The target is a DUF3000 domain-containing protein from Actinomycetes.

Target sequence: MDEHALPDDFVQALLSLREAPRHPKVVLAEAPGPSRLAPYTAAIVMRTLDEEFDEPLATGRLVILYDPDGSPGWNGTLRLVAQFRSHIDPEMSADPLLAEALWAWTDECLTEAGAEYHDLSGTVTREISESYGGLVLRGSTMNVEMRASWTAVTCALGEHLNAWTDVMLRTCGVSSQRFLEGV

Starting minibinder: MTAWEQALADWAEYNRAVQAFYARNPDYDPTDPDSPAGREFAALKAEYGEPTYGLFDDDDLRRR

This is the structural model for those sequences.
Amino acid sequence: MDEHALPDDFVQALLSLREAPRHPKVVLAEAPGPSRLAPYTAAIVMRTLDEEFDEPLATGRLVILYDPDGSPGWNGTLRLVAQFRSHIDPEMSADPLLAEALWAWTDECLTEAGAEYHDLSGTVTREISESYGGLVLRGSTMNVEMRASWTAVTCALGEHLNAWTDVMLRTCGVSSQRFLEGV
Amino acid sequence: MTAWEQALADWAEYNRAVQAFYARNPDYDPTDPDSPAGREFAALKAEYGEPTYGLFDDDDLRRR
């Protein structure tokens, strides 16, 4: 009988995700991977425990795509596709360089987590809503959506998961928790 | 066999069926679940129960 199974590199990636330290302010769950994008896939959804009006401060997703033969545009076999949407601290919303700062945090968090990667690309999308009249509370609200993809150099994907959760937490203003829980 | 090893085996079997489905249905459109291919895929998912890897299920140790 064929002993087969999943490719060793993919199993090691899954094991690394399973063994990654958990952040006490983040809830992780498994979701179906997009099985058409690669022969082997997994997906992790995440959300902050902290909420406003019964809604998490941030929610996100990390998708793992593995193709032992590689795929055009990855320059490798193991691709991460990541996204989150977050409320932004009002004081941060005034910064004209906000999008560049948020994007720079992606590289910084990957590096700080020890996640070796290449071919990082993505987008930062800002949503600003201003309210007038009516209620006592007036002002702007801001949300961002970050999308990124990159190729992992090794199967140590736990470091990549930690990095993405750190970008999400930093974006929604959990900075003191980051230093205490910083991995 | 551990629960983790069983989860990996279950997923591998499911994935083999899913990849074969895509080979038989190259024009499958996931936004049209009522097409013949869409109904075939739904039946396949129901048969296998859409197994997961159990990445965050510490209950892998619930037999302890």
């Amino acid at each position: 009988m064929d002993e087969h199974a999943l490719p060793d590199d993919f199993v090691q990636a899954l094991l690394s995700l399973r063994e990654a330290p958990r952040h006490p302010k983040v809830v992780l769950a498994e979701a179906p991977g997009p099985s058409r994008l690669a022969p082997y896939t997994a997906a992790i959804v995440m959300r902050t425990l902290d909420e406003e009006f019964d809604e998490p401060l941030a929610t996100g997703r990390l998708v793992i795509l593995y193709d032992p033969d590689g795929s055009p545009g990855w320059n490798g076999t193991l691709r991460l596709v990541a996204q989150f949407r977050s409320h932004i601290d009002p004081e941060m919303s005034a910064d004209p360089l906000l999008a560049e700062a948020l994007w720079a945090w992606t590289d910084e968090c990957l590096t700080e987590a020890g996640a070796e990667y290449h071919d990082l690309s993505g987008t930062v999308t800002r949503e600003i809503s201003e309210s007038y009249g009516g209620l006592v509370l007036r002002g702007s609200t801001m949300n961002v959506e970050m999308r990124a993809s990159w190729t992992a150099v090794t199967c140590a994907l736990g470091e990549h998961l930690n990095a993405w959760t750190d970008v999400m937490l930093r974006t929604c203003g959990v900075s003191s928790q980051r230093f205490l829980e910083g991995v | 066999m551990t629960a983790w090893e069983q989860a990996l085996a279950d997923w591998a079997e499911y994935n083999r069926a899913v990849q074969a489905f895509y080979a038989r249905n190259p024009d499958y459109d996931p936004t049209d679940p009522d097409s013949p291919a869409g109904r075939e895929f739904a039946a396949l998912k129901a048969e296998y129960g859409e197994p997961t890897y159990g990445l965050f299920d510490d209950d892998d140790l619930r037999r302890r």

Every structure here, and every verdict on whether a mutation helped, hurt or made no difference, was computed rather than measured.

## Mutant 1: position 9

With alanine 9 changed to arginine, the binder was predicted to bind more tightly than the starting design. Neither side chain, in the first helix, made steady contact with the target, so the contacts do not explain the gain. This mutant became the incumbent.

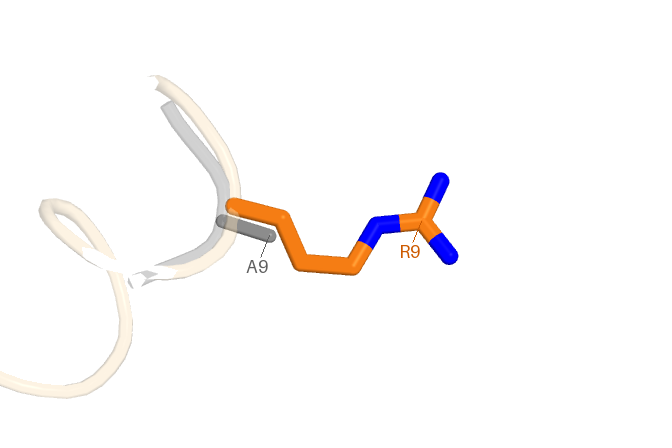
Alanine 9 to arginine, with no target residue near enough to draw; close-ups show old side chains in gray, new ones in orange and target residues in blue. Dashes in these pictures mark polar contacts in a single prediction; the text goes by what most predictions agree on, which may be fewer bonds.

## Mutant 2: positions 11, 26 and 56

Changing tryptophan 11 to isoleucine, proline 26 to asparagine and phenylalanine 56 to aspartate was expected to make binding far less avid. No reliable pose emerged. Trp11 had rested on the target's Leu6, Pro26 had grazed Arg36, and Phe56 had covered Arg22, Leu28, Ala29 and Ile44. A charge on that largely greasy patch could be costly, though the mutations cannot be separated. The incumbent stayed.

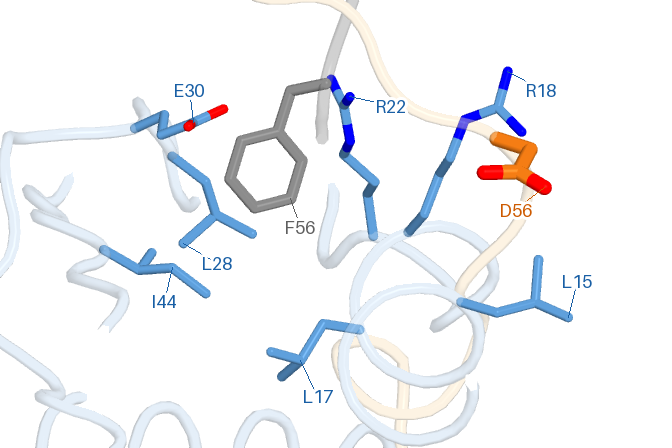
Phenylalanine 56 to aspartate, laid onto the earlier pose, near target Arg22, Leu28 and Ile44.

## Mutant 3: positions 4 and 12

Tryptophan 4 to aspartate and alanine 12 to tryptophan left the modelled hold far looser, with no trustworthy pose. Trp4 had lain against Leu14, Leu15 and Arg18 on a target helix, and Ala12 against Leu6. Losing one large ring or crowding in another could each be responsible. Both were dropped.

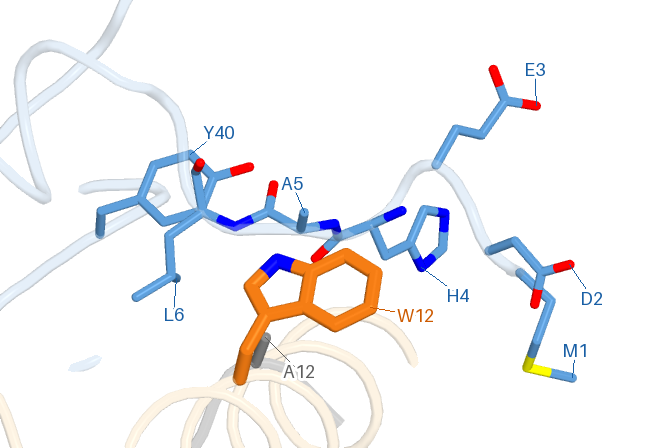
Alanine 12 to tryptophan, laid onto the earlier pose, near target His4, Leu6 and Tyr40.

## Mutant 4: position 8

The leucine 8 to tyrosine mutant was the weaker predicted binder. Leu8 had nestled against the target's Leu6 and Val11, whereas tyrosine met Leu6 and Tyr40, and the pose shifted. New contacts formed, but the binder's Trp11 and Ala12 left Leu6, and Asn15 lost its hydrogen bond to the backbone of target Pro39. The ring probably fitted poorly, and leucine stayed.

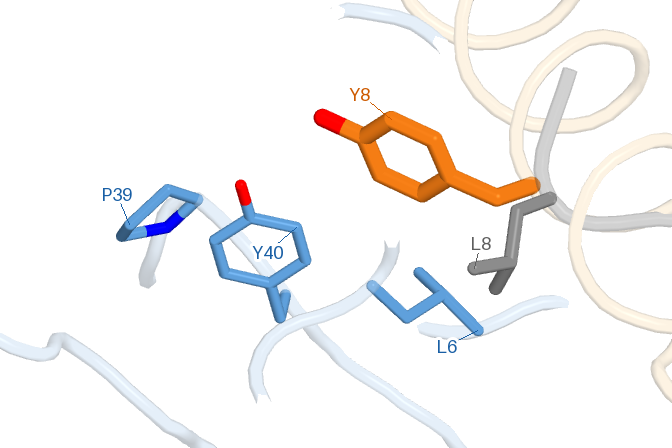
Leucine 8 to tyrosine, with the old binder laid onto the new pose, near target Leu6, Pro39 and Tyr40.

## Mutant 5: positions 53 and 59

Next came tyrosine 53 to asparagine and aspartate 59 to glutamate, which bound better in the prediction. Tyr53, in a binder loop, had packed against the target's Phe10, Leu14, Glu30 and Ala42. Asparagine retained the Leu14 contact and the hydrogen bonds to Glu30 and Thr41, while adding another to Glu30. Glu59 gave up a faint touch on Arg18.

Elsewhere, the binder's Trp11 reached Phe10, Thr52 hydrogen-bonded to Glu30, and the Gly54 backbone bonded to Arg18. A smaller residue 53 may have let the loop settle, but neither mutation was tested alone. Both were carried forward.

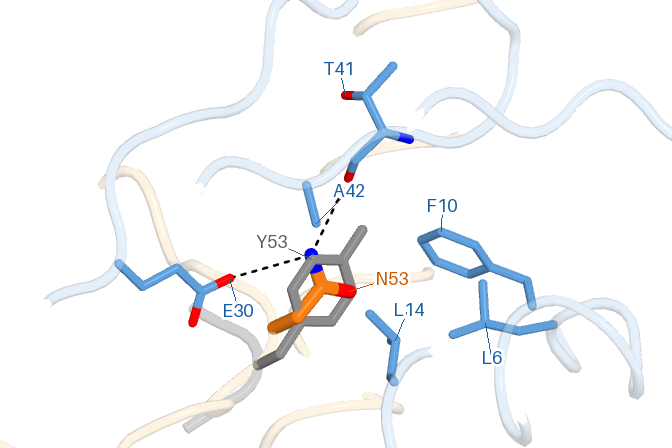
Tyrosine 53 to asparagine, near target Phe10, Leu14, Glu30 and Thr41.

## Mutant 6: positions 14, 23 and 53

For tyrosine 14 to phenylalanine, alanine 23 to arginine and asparagine 53 to leucine, the binding outlook was likely positive. Binder positions 14 and 23 had no steady target contact before or after. Leu53 kept its backbone bond to Glu30 and packed against the target's Phe10, Leu14 and Ala42, a nonpolar surface that suits leucine.

That packing may have outweighed the loss of asparagine's other hydrogen bonds, of Thr52's grip on Glu30 and of Leu55's contact with target Leu17. The credit belongs to the set, which became the incumbent.

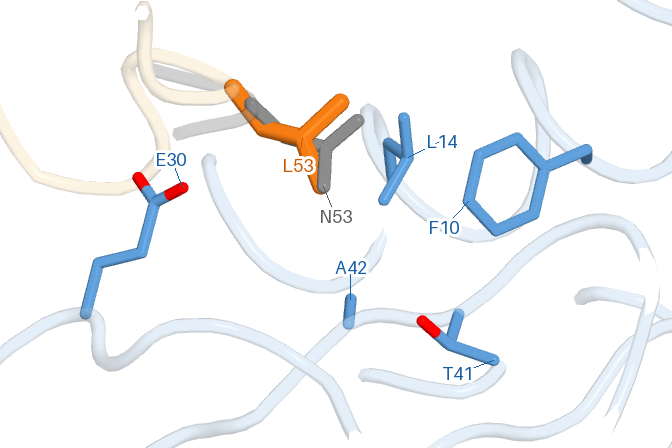
Asparagine 53 to leucine, near target Phe10, Leu14 and Ala42.

## Mutant 7: positions 22, 53 and 56

With tyrosine 22 to glycine, leucine 53 to proline and phenylalanine 56 to methionine, the complex was predicted to be far less tight, and its pose was uncertain. Tyr22 had hydrogen-bonded to the target's Ser35 and leaned on Ser35 and Arg36, which glycine has no side chain to do. Proline could distort the loop at Glu30, and methionine removed the ring lying on the target's strands. Any of these might have mattered, and none was kept.

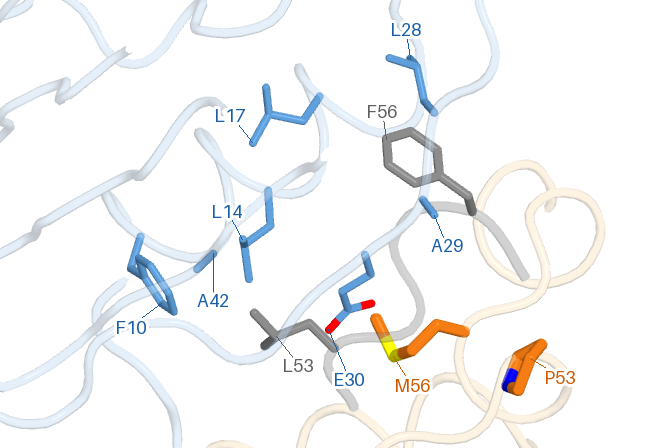
Phenylalanine 56 to methionine and leucine 53 to proline, laid onto the earlier pose, near target Phe10, Leu28 and Glu30.

## Mutant 8: positions 12, 16 and 53

The mutant combining alanine 12 to isoleucine, arginine 16 to alanine and leucine 53 to asparagine was likely to bind far less avidly. It could not be placed reliably. Ala12 had sat on the target's Leu6, and Arg16 had brushed Glu3 and His4. Asparagine 53 had served in an earlier incumbent, so the helix mutations or the combination are suspects too. The incumbent held.

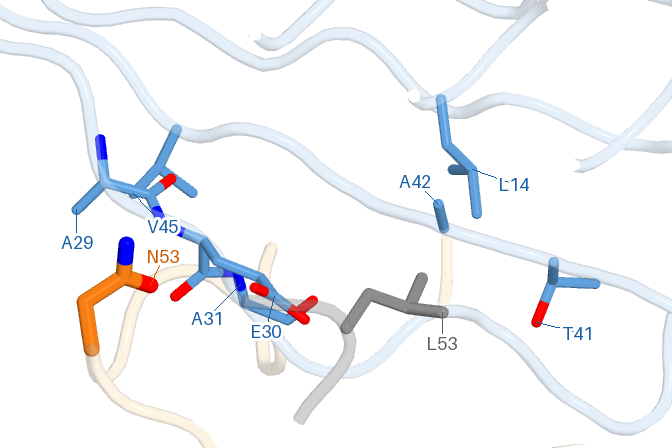
Leucine 53 to asparagine, laid onto the earlier pose, near target Leu14, Glu30 and Ala42.

## Mutant 9: position 26

Proline 26 to lysine left the computed hold about as it was. Both loop residues only skimmed the target's Arg36, suggesting that this side chain matters little. The binder's Arg9 picked up a contact with Glu3 to no clear benefit, and proline remained.

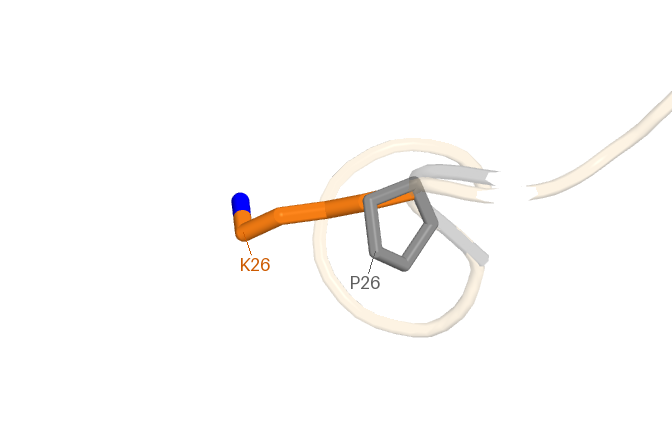
Proline 26 to lysine, with no target residue close enough to draw.

## Mutant 10: positions 4, 12 and 26

Tryptophan 4 to alanine, alanine 12 to threonine and proline 26 to tyrosine made a weaker predicted binder. Thr12 still met the target's Leu6, and Tyr26 still grazed Arg36. Ala4, however, lost Leu14 and Leu15 and scarcely reached Arg18, while the binder's Leu8 came off Val11. The missing tryptophan is the likeliest cause, though it was not isolated. The mutant was set aside.

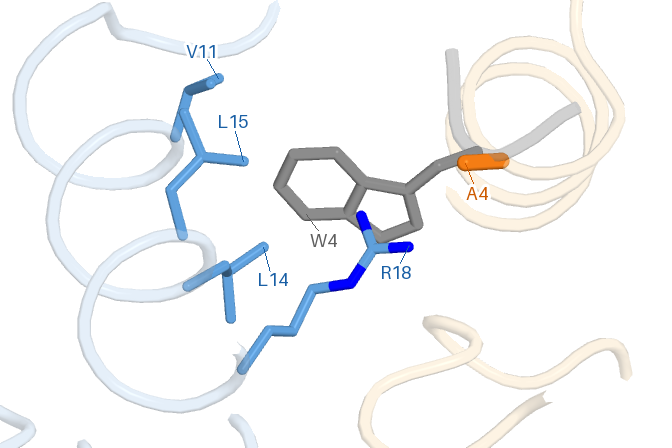
Tryptophan 4 to alanine, near target Val11, Leu14, Leu15 and Arg18.

## Mutant 11: positions 52, 53 and 64

Then came threonine 52 to alanine, leucine 53 to tyrosine and arginine 64 to glutamate, modelled as binding far worse, without a dependable pose. Thr52 had hardly touched the target's Glu30, Arg64 had no steady contact, and tyrosine had occupied position 53 at the start. The contacts offer no clear explanation, and the incumbent stayed.

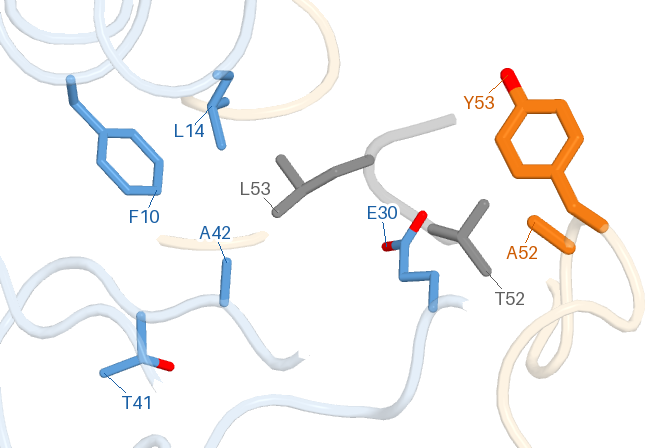
Leucine 53 to tyrosine and threonine 52 to alanine, laid onto the earlier pose, near target Phe10, Leu14 and Glu30.

## Mutant 12: position 56

For phenylalanine 56 to isoleucine, the binding outlook was likely neutral. Isoleucine covered the same target residues, Leu28, Ala29, Glu30 and Ile44, and the binder's Thr52 regained its packing on Glu30. The patch apparently does not require an aromatic ring. With nothing gained, Phe56 stayed.

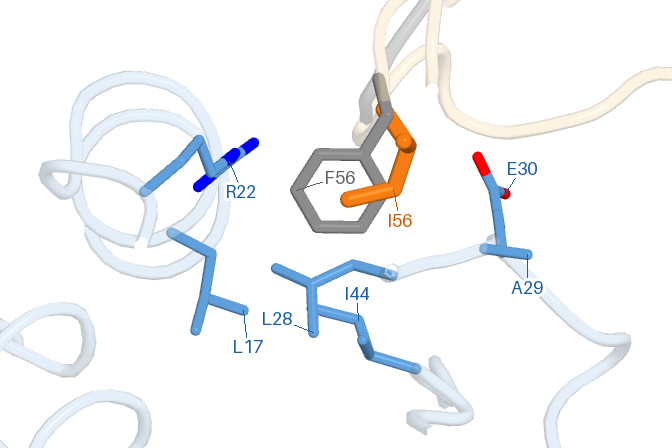
Phenylalanine 56 to isoleucine, near target Leu28, Ala29, Glu30 and Ile44.

## Mutant 13: position 8

Leucine 8 to tyrosine, now on the newer incumbent, was predicted to bind far less tightly. Where leucine had fitted against the target's Leu6 and Val11, tyrosine gave no credible pose. This second loss suggested that the site dislikes a bulky, polar-tipped ring, and leucine was retained.

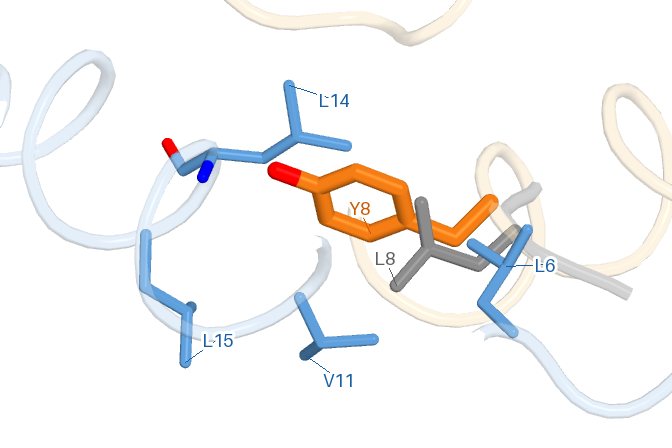
Leucine 8 to tyrosine, near target Leu6, Val11, Leu14 and Leu15.

## Mutant 14: position 12

The alanine 12 to glutamine mutant was likely to bind about as well as the incumbent. Glutamine kept the target's Leu6 and reached His4. The binder's Glu13 also hydrogen-bonded to His4, and Arg16 formed a salt bridge with Glu3. Such contacts near a chain end may be too exposed to add much. Alanine stayed.

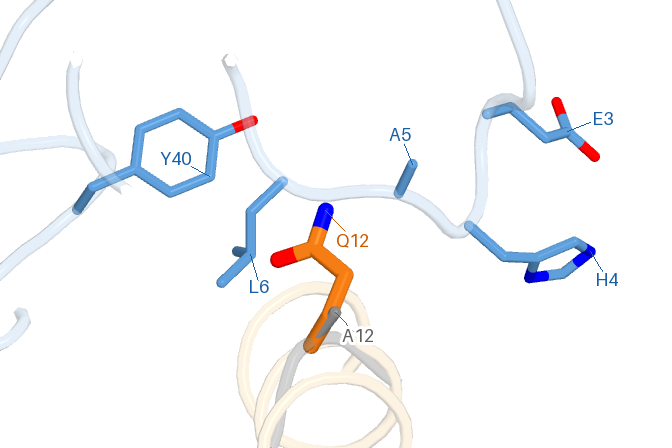
Alanine 12 to glutamine, near target Glu3, His4 and Leu6.

## Mutant 15: positions 30 and 55

Proline 30 to leucine and leucine 55 to threonine left the predicted hold far looser, with no convincing pose. The binder's Pro30 had only brushed target Arg36, but Leu55 had packed against Leu14, Glu30 and Ile44, with a backbone bond to Glu30. Shorter, more polar threonine may have filled that site badly, although losing proline could also have unsettled its loop. Neither was kept.

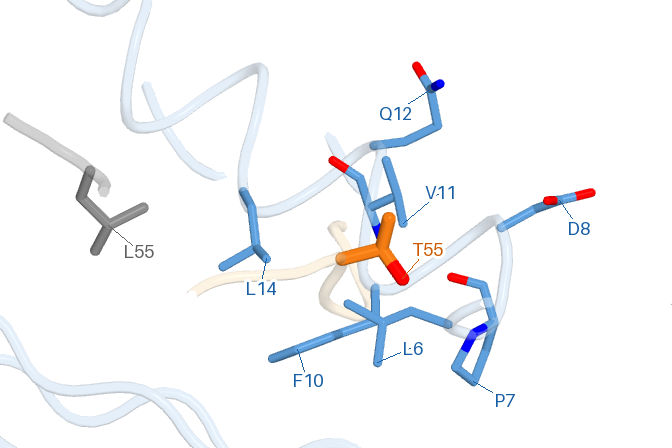
Leucine 55 to threonine, laid onto the earlier pose, near target Phe10, Val11 and Leu14.

## Mutant 16: positions 15 and 52

Asparagine 15 to methionine with threonine 52 to arginine gave the weaker computed binder. Asn15 had hydrogen-bonded to the backbone of target Pro39, whereas methionine merely grazed Ser35 and Pro39. Arg52 packed against Glu30 and Pro32, more than threonine had managed. The lost hydrogen bond is a plausible but unproven cause. The incumbent stood.

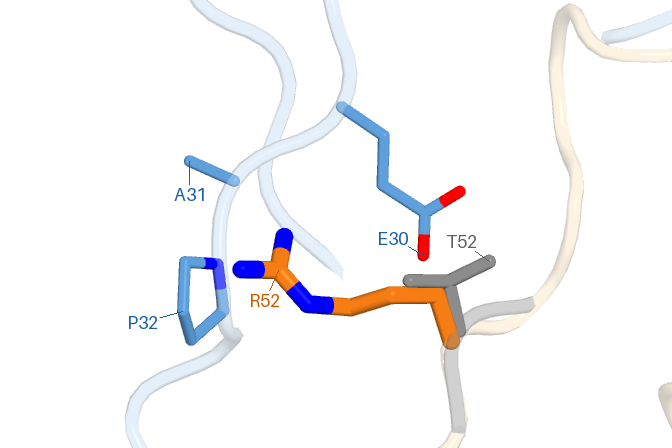
Threonine 52 to arginine, near target Glu30, Ala31 and Pro32.

## What the target wants

The best design was mutant 6, predicted to bind far better than the start and with a confidently modelled interface. It carried Arg9, Phe14, Arg23, Leu53 and Glu59, of which only Leu53 made steady target contact.

Final minibinder: MTAWEQALRDWAEFNRAVQAFYRRNPDYDPTDPDSPAGREFAALKAEYGEPTLGLFDDEDLRRR

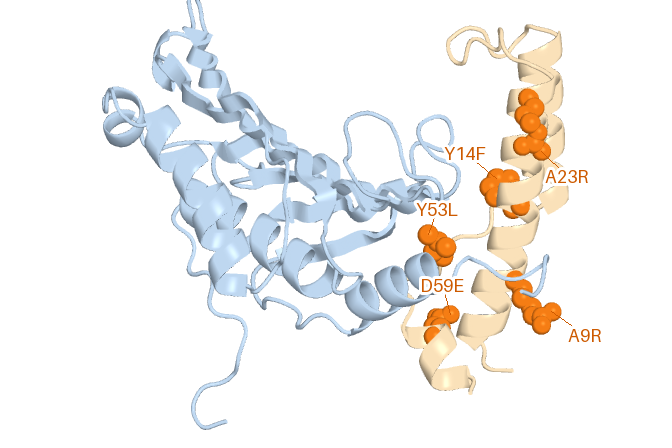
The final complex, with the target pale blue, the binder pale orange and side chains that differ from the start as orange spheres.

Along the binder's first helix, the predictions favor nonpolar packing: a large ring at 4 for the target's Leu14, Leu15 and Arg18, leucine at 8 for Leu6 and Val11, and Trp11 for Leu6, Phe10 and Tyr40. Further on, they favor keeping the hydrogen-bonding side chains of Asn15, Gln19 and Tyr22, which engage the target's Pro39 and Ser35.

In binder loop 53 to 56, they favor backbone hydrogen bonds to target Glu30, leucines at 53 and 55, and phenylalanine or isoleucine at 56. Position 12 accepted alanine or glutamine, and position 26 proline or lysine.

The clearest thing to avoid is tyrosine at 8. Shrinking Trp4, Trp11 or Tyr22, replacing Asn15, putting tryptophan or a beta-branched residue at 12, and making 55 or 56 polar also accompanied predicted losses, though only in combination with other mutations.